Q: What is the target?

A: Replication protein C from Bartonella, possibly a single domain of it. All structures and binding changes here are computed, not measured in a laboratory.

Q: The target reads: MTFGHDKMAYEKKEKGKNETVLPPNNSTLPQIKPYMWIRALPHTAMYLDNRLTSVRDLIGSVGFLAKIMGISPSAVEEAKNTMGLEKTAFAMGIILEKQHRQLVISPGGYLRGIMAKEKRDELHLERSFYALLKENDTEKLNEKCIEKRIKKHQKMKNFTRSNQS

The starting minibinder reads: MSRKKRARRRRRRLRRKLRVLRLFLRFFRRYLRQAAEGEKSEEDEEQDMRDFFRVFRIFRRFIGGFSPSELEELLIEFLEEEEEEQ

The two are predicted to dock like this:
Amino acid sequence: MTFGHDKMAYEKKEKGKNETVLPPNNSTLPQIKPYMWIRALPHTAMYLDNRLTSVRDLIGSVGFLAKIMGISPSAVEEAKNTMGLEKTAFAMGIILEKQHRQLVISPGGYLRGIMAKEKRDELHLERSFYALLKENDTEKLNEKCIEKRIKKHQKMKNFTRSNQS
Amino acid sequence: MSRKKRARRRRRRLRRKLRVLRLFLRFFRRYLRQAAEGEKSEEDEEQDMRDFFRVFRIFRRFIGGFSPSELEELLIEFLEEEEEEQ
Repeated sequence: MTFGHDKMAYEKKEKGKNETVLPPNNSTLPQIKPYMWIRALPHTAMYLDNRLTSVRDLIGSVGFLAKIMGISPSAVEEAKNTMGLEKTAFAMGIILEKQHRQLVISPGGYLRGIMAKEKRDELHLERSFYALLKENDTEKLNEKCIEKRIKKHQKMKNFTRSNQS
Repeated sequence: MSRKKRARRRRRRLRRKLRVLRLFLRFFRRYLRQAAEGEKSEEDEEQDMRDFFRVFRIFRRFIGGFSPSELEELLIEFLEEEEEEQ
């Protein structure tokens, strides 16, 4: 396998104090920025003492996360054999987050579904990750809009009452 | 916002918190059941106990984020759901 030169999509040959050159990426996962992990997976991060900045944090906790979800050691081993440790860890982080959001009822069943997609070359775990990230961002915007509507409604109510007296 | 709309939002938030609480309780119940069965090696038992205390610490932090009135409401909702399951 040939790793290319360390040419990044961004920050190539910049001369700033903080010159950023990403190491060669041989991961099967897309490059996810460190700050995105907790924003996408806040409930999963809770179990990692809010120390979640890369897939490596998930890899070190695969066994622990499985116990939390009630996934048997044999199912975890089967997943590792099917899609490797990195994809398994990433999947488990996503499944746990979805379980806490009530999007997954059976974590073991969901994991088997992910393995089936991997065998069909149809697995795109990064899409699930970005969907969770987008969902949190949308929820924050909706809460702000609702708060603005409440304040606006309160002003209109006060204004209307004043005019009627 | 109307009183009914605020009440529905509050109840929805409460139920989300209750569901997270139930996941913690499910984990603790599973651990205790497996410990009572005594079918694990000493190495597995030690690891499971470390994992239990790790989760218990996280659970304490989760609970510590609630006000006393929130805790009371969670308890009431939890007990009502237990009655419905009987």

Where do they meet?

A: Two binder helices cover a mostly helical site. The target offers hydrophobic Met46, Tyr47, Phe64 and Ile68, charged Asp49 and Lys67, and polar Gln99, His100 and Gln102.

Q: Swaps are always in the binder. Do leucine in place of Arg8, aspartate in place of Arg19 and valine in place of Ile58 impair predicted binding?

A: No, they improve it. Leu8 makes no lasting contact, Asp19 still meets target Gln102, and the smaller Val58 still rests on target Met46 and Tyr47. These contacts leave the gain unexplained. This variant becomes the template, the best design so far, for further swaps and comparisons.

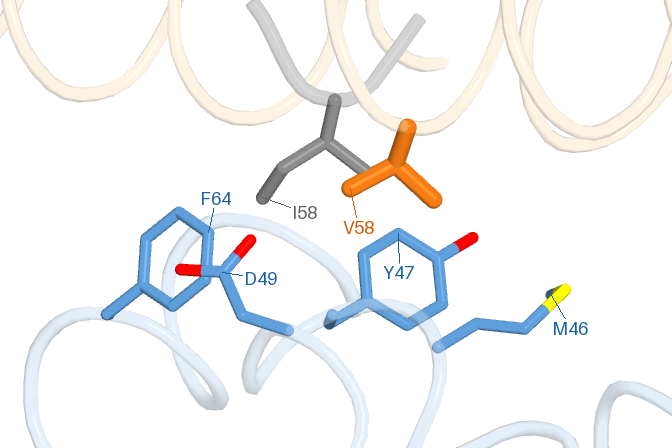
Valine in place of Ile58 near Met46 and Tyr47, with old side chains gray, new ones orange and target residues blue. In every panel, a dashed line is a polar contact in that particular model; the discussion ignores those that don't recur across predictions.

Q: Is the interaction likely to be reinforced by leucine in place of Met1, tyrosine in place of Leu23 and glutamate in place of Asp51?

A: No, likely much undermined. On the first helix, Tyr23 adds hydrogen bonds to target Gln99 and the Ile68 backbone, and Glu51 preserves the salt bridge to target Lys67. However, Leu1 loses target Ile146 and binder Phe27 leaves Lys67. Extra hydrogen bonds guarantee nothing.

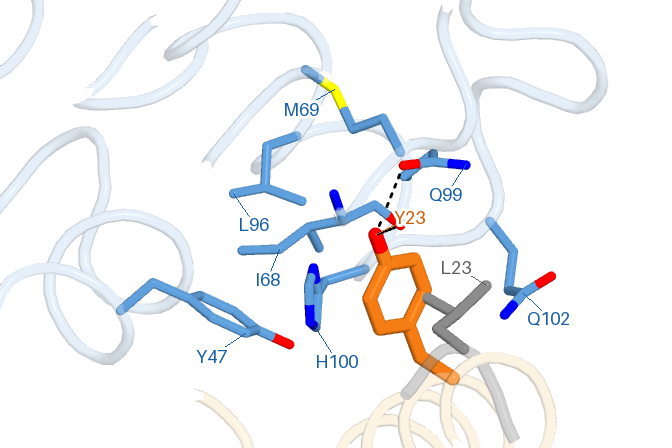
Tyrosine in place of Leu23, near target Ile68, Gln99 and His100.

Q: Which way do tyrosine in place of Phe27, serine in place of Asp48 and tyrosine in place of Phe62 shift predicted affinity?

A: Downward. Tyr62 settles against target Met46, but Tyr27 loses target Ile68, and short, neutral Ser48 cannot keep the salt bridge to target Lys67. Either loss might contribute.

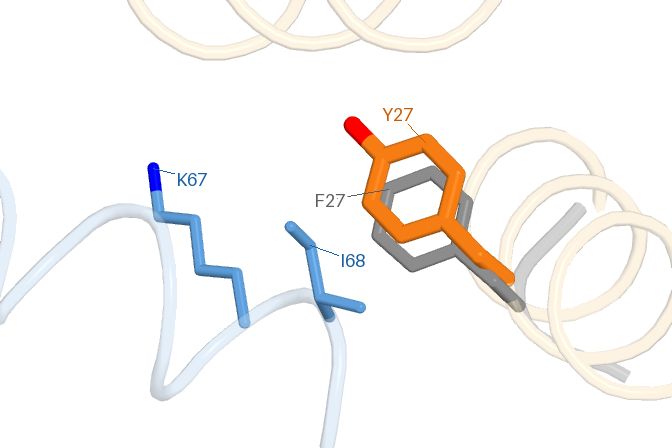
Tyrosine in place of Phe27, beside target Lys67 and Ile68.

Q: Do lysine in place of Arg9, tyrosine in place of Arg16, arginine in place of Asp48 and leucine in place of Val58 impair predicted binding?

A: Yes, severely, and no reliable bound arrangement emerges. The template's Arg16 pairs with target Glu139, and its Asp48 with target Lys67. Arg48 might repel that lysine, but no swap can be singled out.

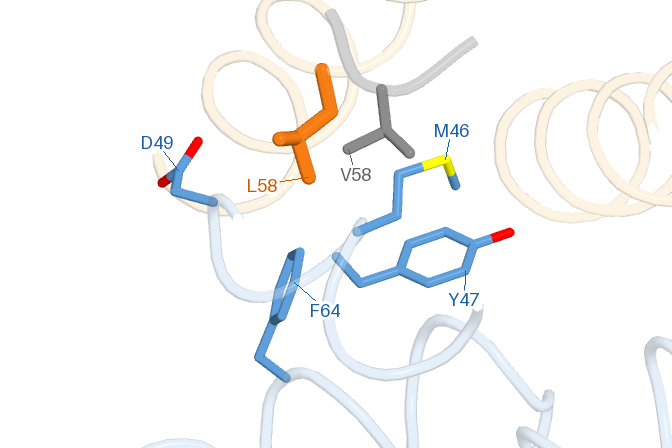
Leucine in place of Val58, with target Met46 and Tyr47.

Q: Are asparagine in place of Arg30, valine in place of Arg54 and tyrosine in place of Phe62 likely to reinforce the interaction?

A: No, they likely weaken it greatly. Arg30 hydrogen-bonds to the target backbone at Lys67 and Ile68, which the shorter asparagine may be unable to reach. The binder shifts, with Val54 adding target Tyr47 to its Phe64 contact and Tyr62 grazing target Gln102 instead of Met46.

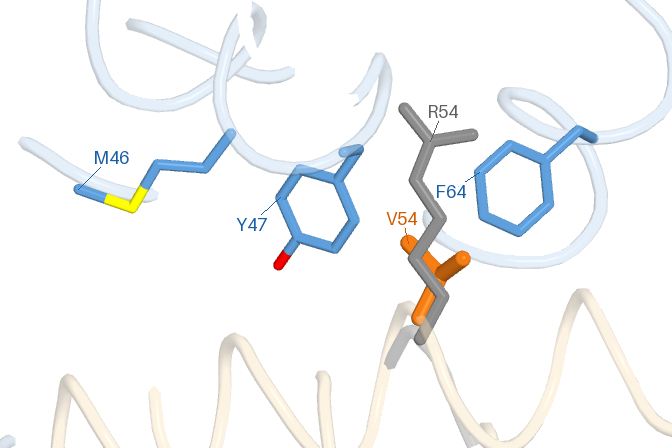
Valine in place of Arg54 near target Tyr47 and Phe64, with the old binder laid onto the new pose.

Q: Predict how affinity moves with valine in place of Arg9, glutamine in place of Asp48, tyrosine in place of Val58 and tryptophan in place of Arg61.

A: It likely plunges, and the binder's placement becomes uncertain. Gln48 removes a charge facing target Lys67, while large rings on the second helix might crowd target Met46. Both explanations are tentative.

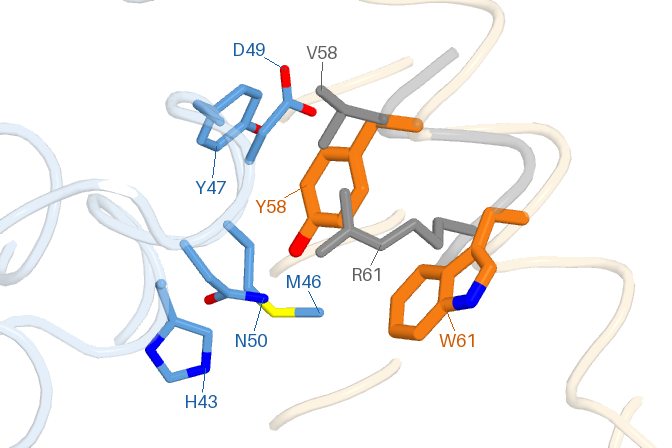
Tyrosine in place of Val58 and tryptophan in place of Arg61, with target Met46, Tyr47 and Asp49.

Q: Do aspartate in place of Phe24, leucine in place of Phe27, phenylalanine in place of Val55 and lysine in place of Arg61 impair predicted binding?

A: Yes, heavily. Asp24 hydrogen-bonds to target His43 and Tyr47, Leu27 trades target Lys67 for Met69, Phe55 trades target Ile68 for Tyr47, and Lys61 pairs with target Asp49. The binder moves, and its Arg30 loses its backbone bonds. Putting a charge against a hydrophobic patch may be costly.

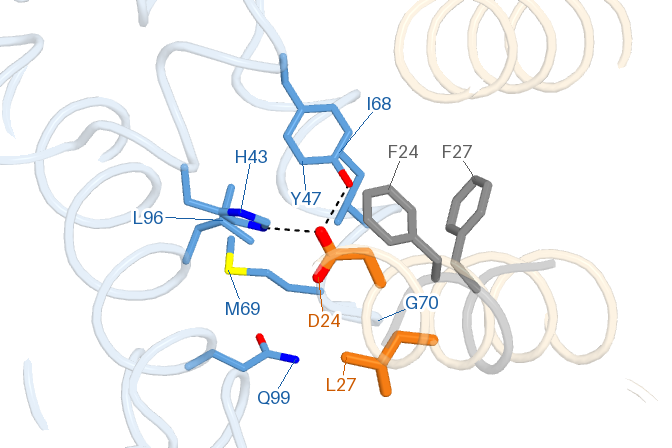
Aspartate in place of Phe24 and leucine in place of Phe27, near target His43, Tyr47, Ile68 and Met69.

Q: Is the interaction likely to be reinforced by glutamine in place of Asp51, glutamate in place of Arg57 and alanine in place of Val58?

A: No, likely badly undermined, with no dependable pose. Chemistry suggests that Gln51 forfeits the salt bridge to target Lys67, Glu57 repels target Asp49, and Ala58 covers less of target Met46 and Tyr47.

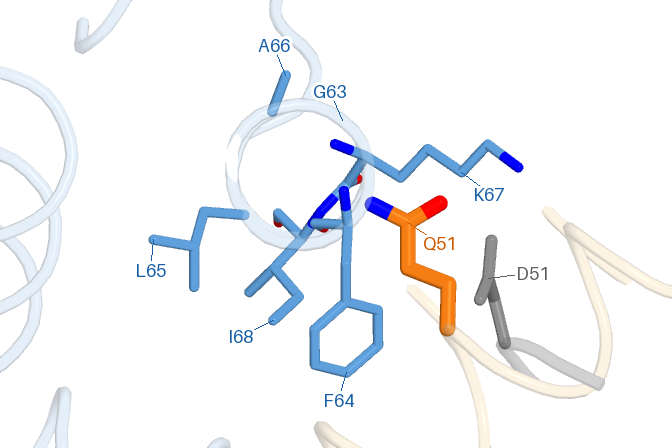
Glutamine in place of Asp51 near target Phe64 and Lys67, with the variant laid onto the earlier pose.

Q: In which direction do tyrosine in place of Arg9, histidine in place of Arg54 and isoleucine in place of Val58 shift predicted affinity?

A: Sharply downward. Yet Tyr9 lies against target Ile146, His54 retains target Phe64 and hydrogen-bonds to the Tyr47 backbone, and Ile58 keeps valine's partners. The contacts do not explain the drop.

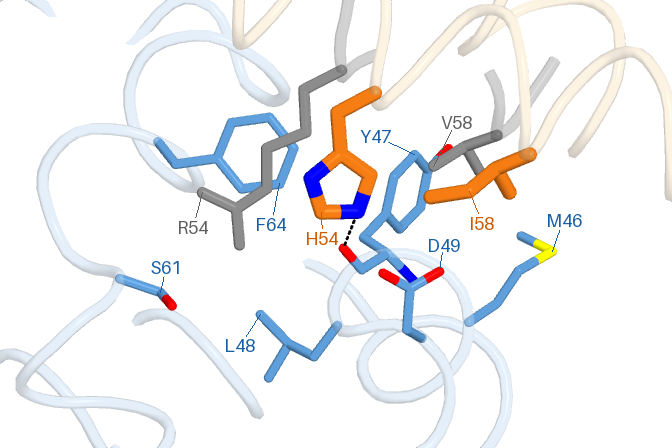
Histidine in place of Arg54 and isoleucine in place of Val58, near target Met46, Tyr47 and Phe64.

Q: Do lysine in place of Arg9, asparagine in place of Asp19 and lysine in place of Arg57 impair predicted binding?

A: Yes. Lys9 has no stable partner, Asn19 moves from target Gln102 to Leu103, and Lys57 pairs with target Asp49. As the pose changes, binder Leu23 exchanges target His100 for Ile68, and binder Asp51 stops packing against target Lys67, which may outweigh the new pairing.

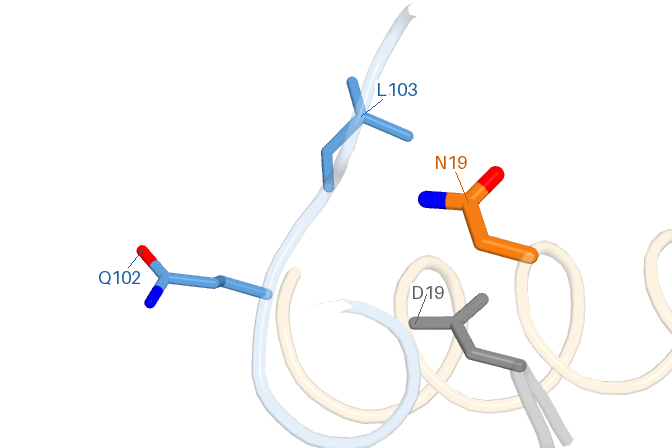
Asparagine in place of Asp19, beside target Gln102 and Leu103.

Q: Are glutamate in place of Arg16, alanine in place of Leu23, glutamate in place of Gln47 and isoleucine in place of Val58 likely to reinforce the interaction?

A: No, they likely leave it about as is, and the template stays. In a shifted pose, Glu16 loses target Glu139 and Ala23 holds only target His100, while Ile58 keeps valine's partners. A new salt bridge from Glu47 to target Lys67 may compensate.

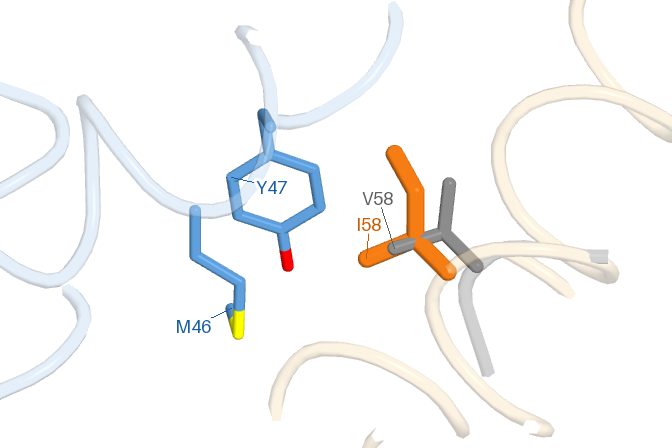
Isoleucine in place of Val58 near target Met46 and Tyr47, with the old binder laid onto the new pose.

Q: Predict the affinity shift from phenylalanine in place of Arg9, glutamine in place of Leu23, tyrosine in place of Asp48 and asparagine in place of Arg61.

A: Affinity likely drops steeply. Phe9 rests on target Glu143 and Ile146, and Gln23 keeps leucine's neighbors, but Tyr48 and Asn61 disengage. Binder Phe27 and Arg30 also lose target Lys67, so a weaker hold on that lysine is a plausible cause.

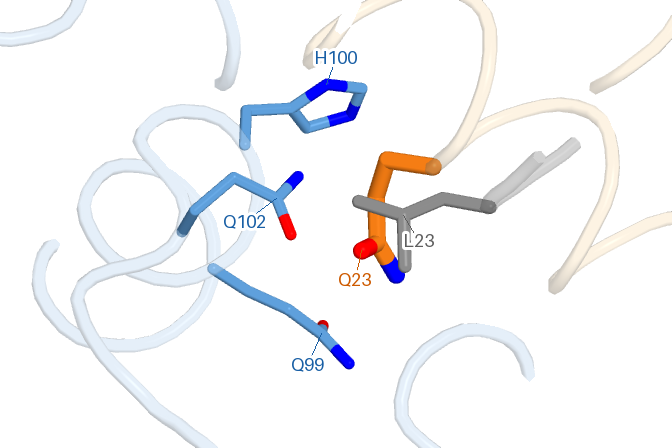
Glutamine in place of Leu23, beside target Gln99 and His100.

Q: Do glutamate in place of Lys4, glutamate in place of Arg13, tyrosine in place of Arg16 and glycine in place of Val55 impair predicted binding?

A: No, they improve it, and this variant becomes the template. Tyr16 gives up target Glu139 and lies against target His43 and His100, whose rings may suit an aromatic neighbor. The binder shifts, its Arg12 taking over Glu139 and its Phe24 gaining target Ile68. Neither new glutamate engages, and Gly55 only brushes target Phe64. Tyr16 also appears in an earlier weakened variant, so the credit belongs to the combination.

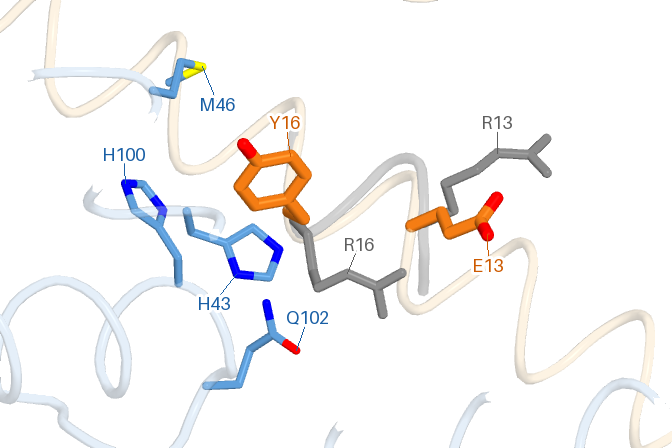
Tyrosine in place of Arg16 and glutamate in place of Arg13, with target His43 and His100 and the old binder laid onto the new pose.

Q: Is the interaction likely to be reinforced by alanine in place of Ser2, serine in place of Arg12, asparagine in place of Asp19 and alanine in place of Phe24?

A: No, likely undermined. Position 2 stays unengaged, and Asn19 hydrogen-bonds to the target backbone at Gln99 and His100. But the binder repositions, Ser12 loses target Glu139, and Ala24 loses target Tyr47 and Ile68. The missing charge and ring probably outweigh the added bonds.

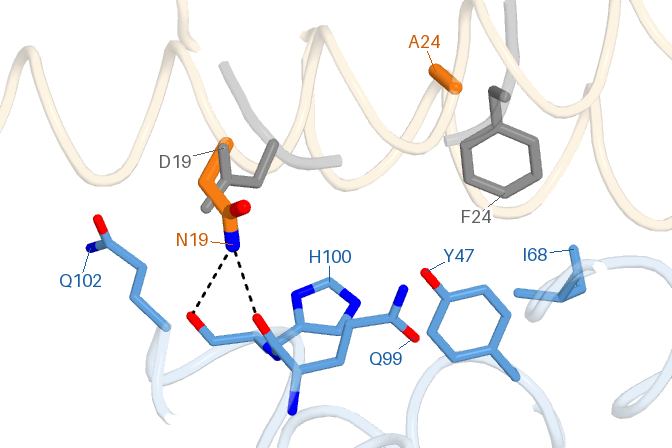
Asparagine in place of Asp19 and alanine in place of Phe24, near target Tyr47, Ile68, Gln99 and His100.

Q: Which way do isoleucine in place of Met1, methionine in place of Tyr16 and lysine in place of Phe27 shift predicted affinity?

A: Far downward. Ile1 loses a faint contact with target Glu147, and the binder slides, taking Met16 from target His100 toward Pro42 and Met46. Lys27 keeps target Ile68 but leaves Lys67, perhaps through charge repulsion.

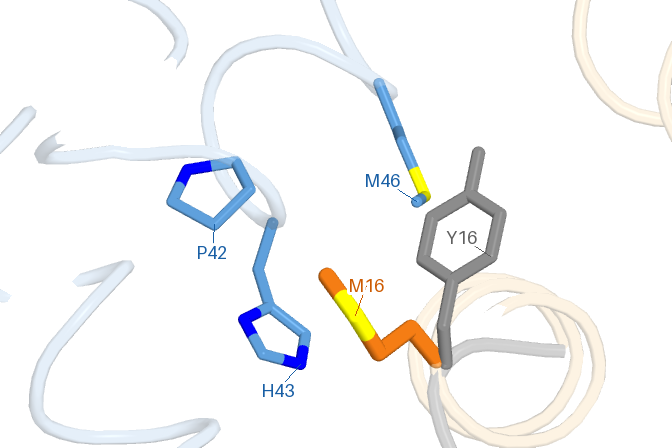
Methionine in place of Tyr16 near target Pro42, His43 and Met46, with the old binder laid onto the new pose.

Q: Which design comes out best?

A: The template carrying Glu4, Leu8, Glu13, Tyr16, Asp19, Gly55 and Val58, confidently modelled and predicted to bind far better than the start. It reads: MSREKRALRRRRELRYKLDVLRLFLRFFRRYLRQAAEGEKSEEDEEQDMRDFFRGFRVFRRFIGGFSPSELEELLIEFLEEEEEEQ

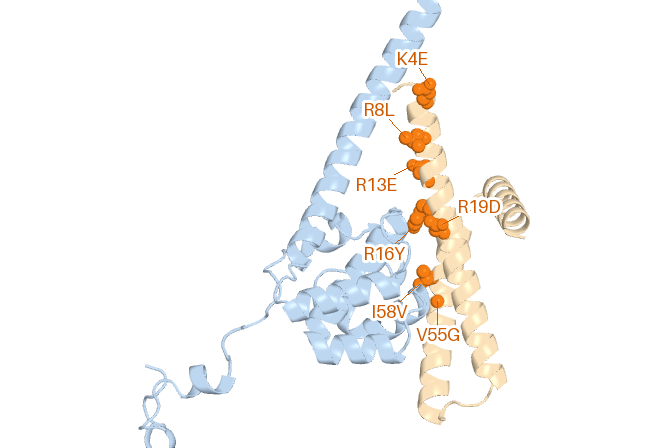
The final complex, with the target pale blue, the binder pale orange and changed side chains as orange spheres.

Q: What does this target want from a binder?

A: The predictions favor hydrophobic cover edged with complementary charges, though grouped swaps make each preference an inference. On the binder's first helix, they favor aromatic Tyr16 against target His43 and His100, with Val20 and Leu23 also near His100. Phe24 and Phe27 cover target Tyr47, Lys67 and Ile68, while long Arg12 and Arg30 reach Glu139 and the target backbone, respectively.

On the second helix, they favor acidic Asp48 and Asp51 around target Lys67, and basic Arg57 and Arg61 by target Asp49. Arg54 lies along target Phe64, and compact, branched valine or isoleucine at 58 covers target Met46 and Tyr47.

They disfavor variants that remove those acids, replace Phe24 or Phe27, or give up hydrophobic packing for extra hydrogen bonds.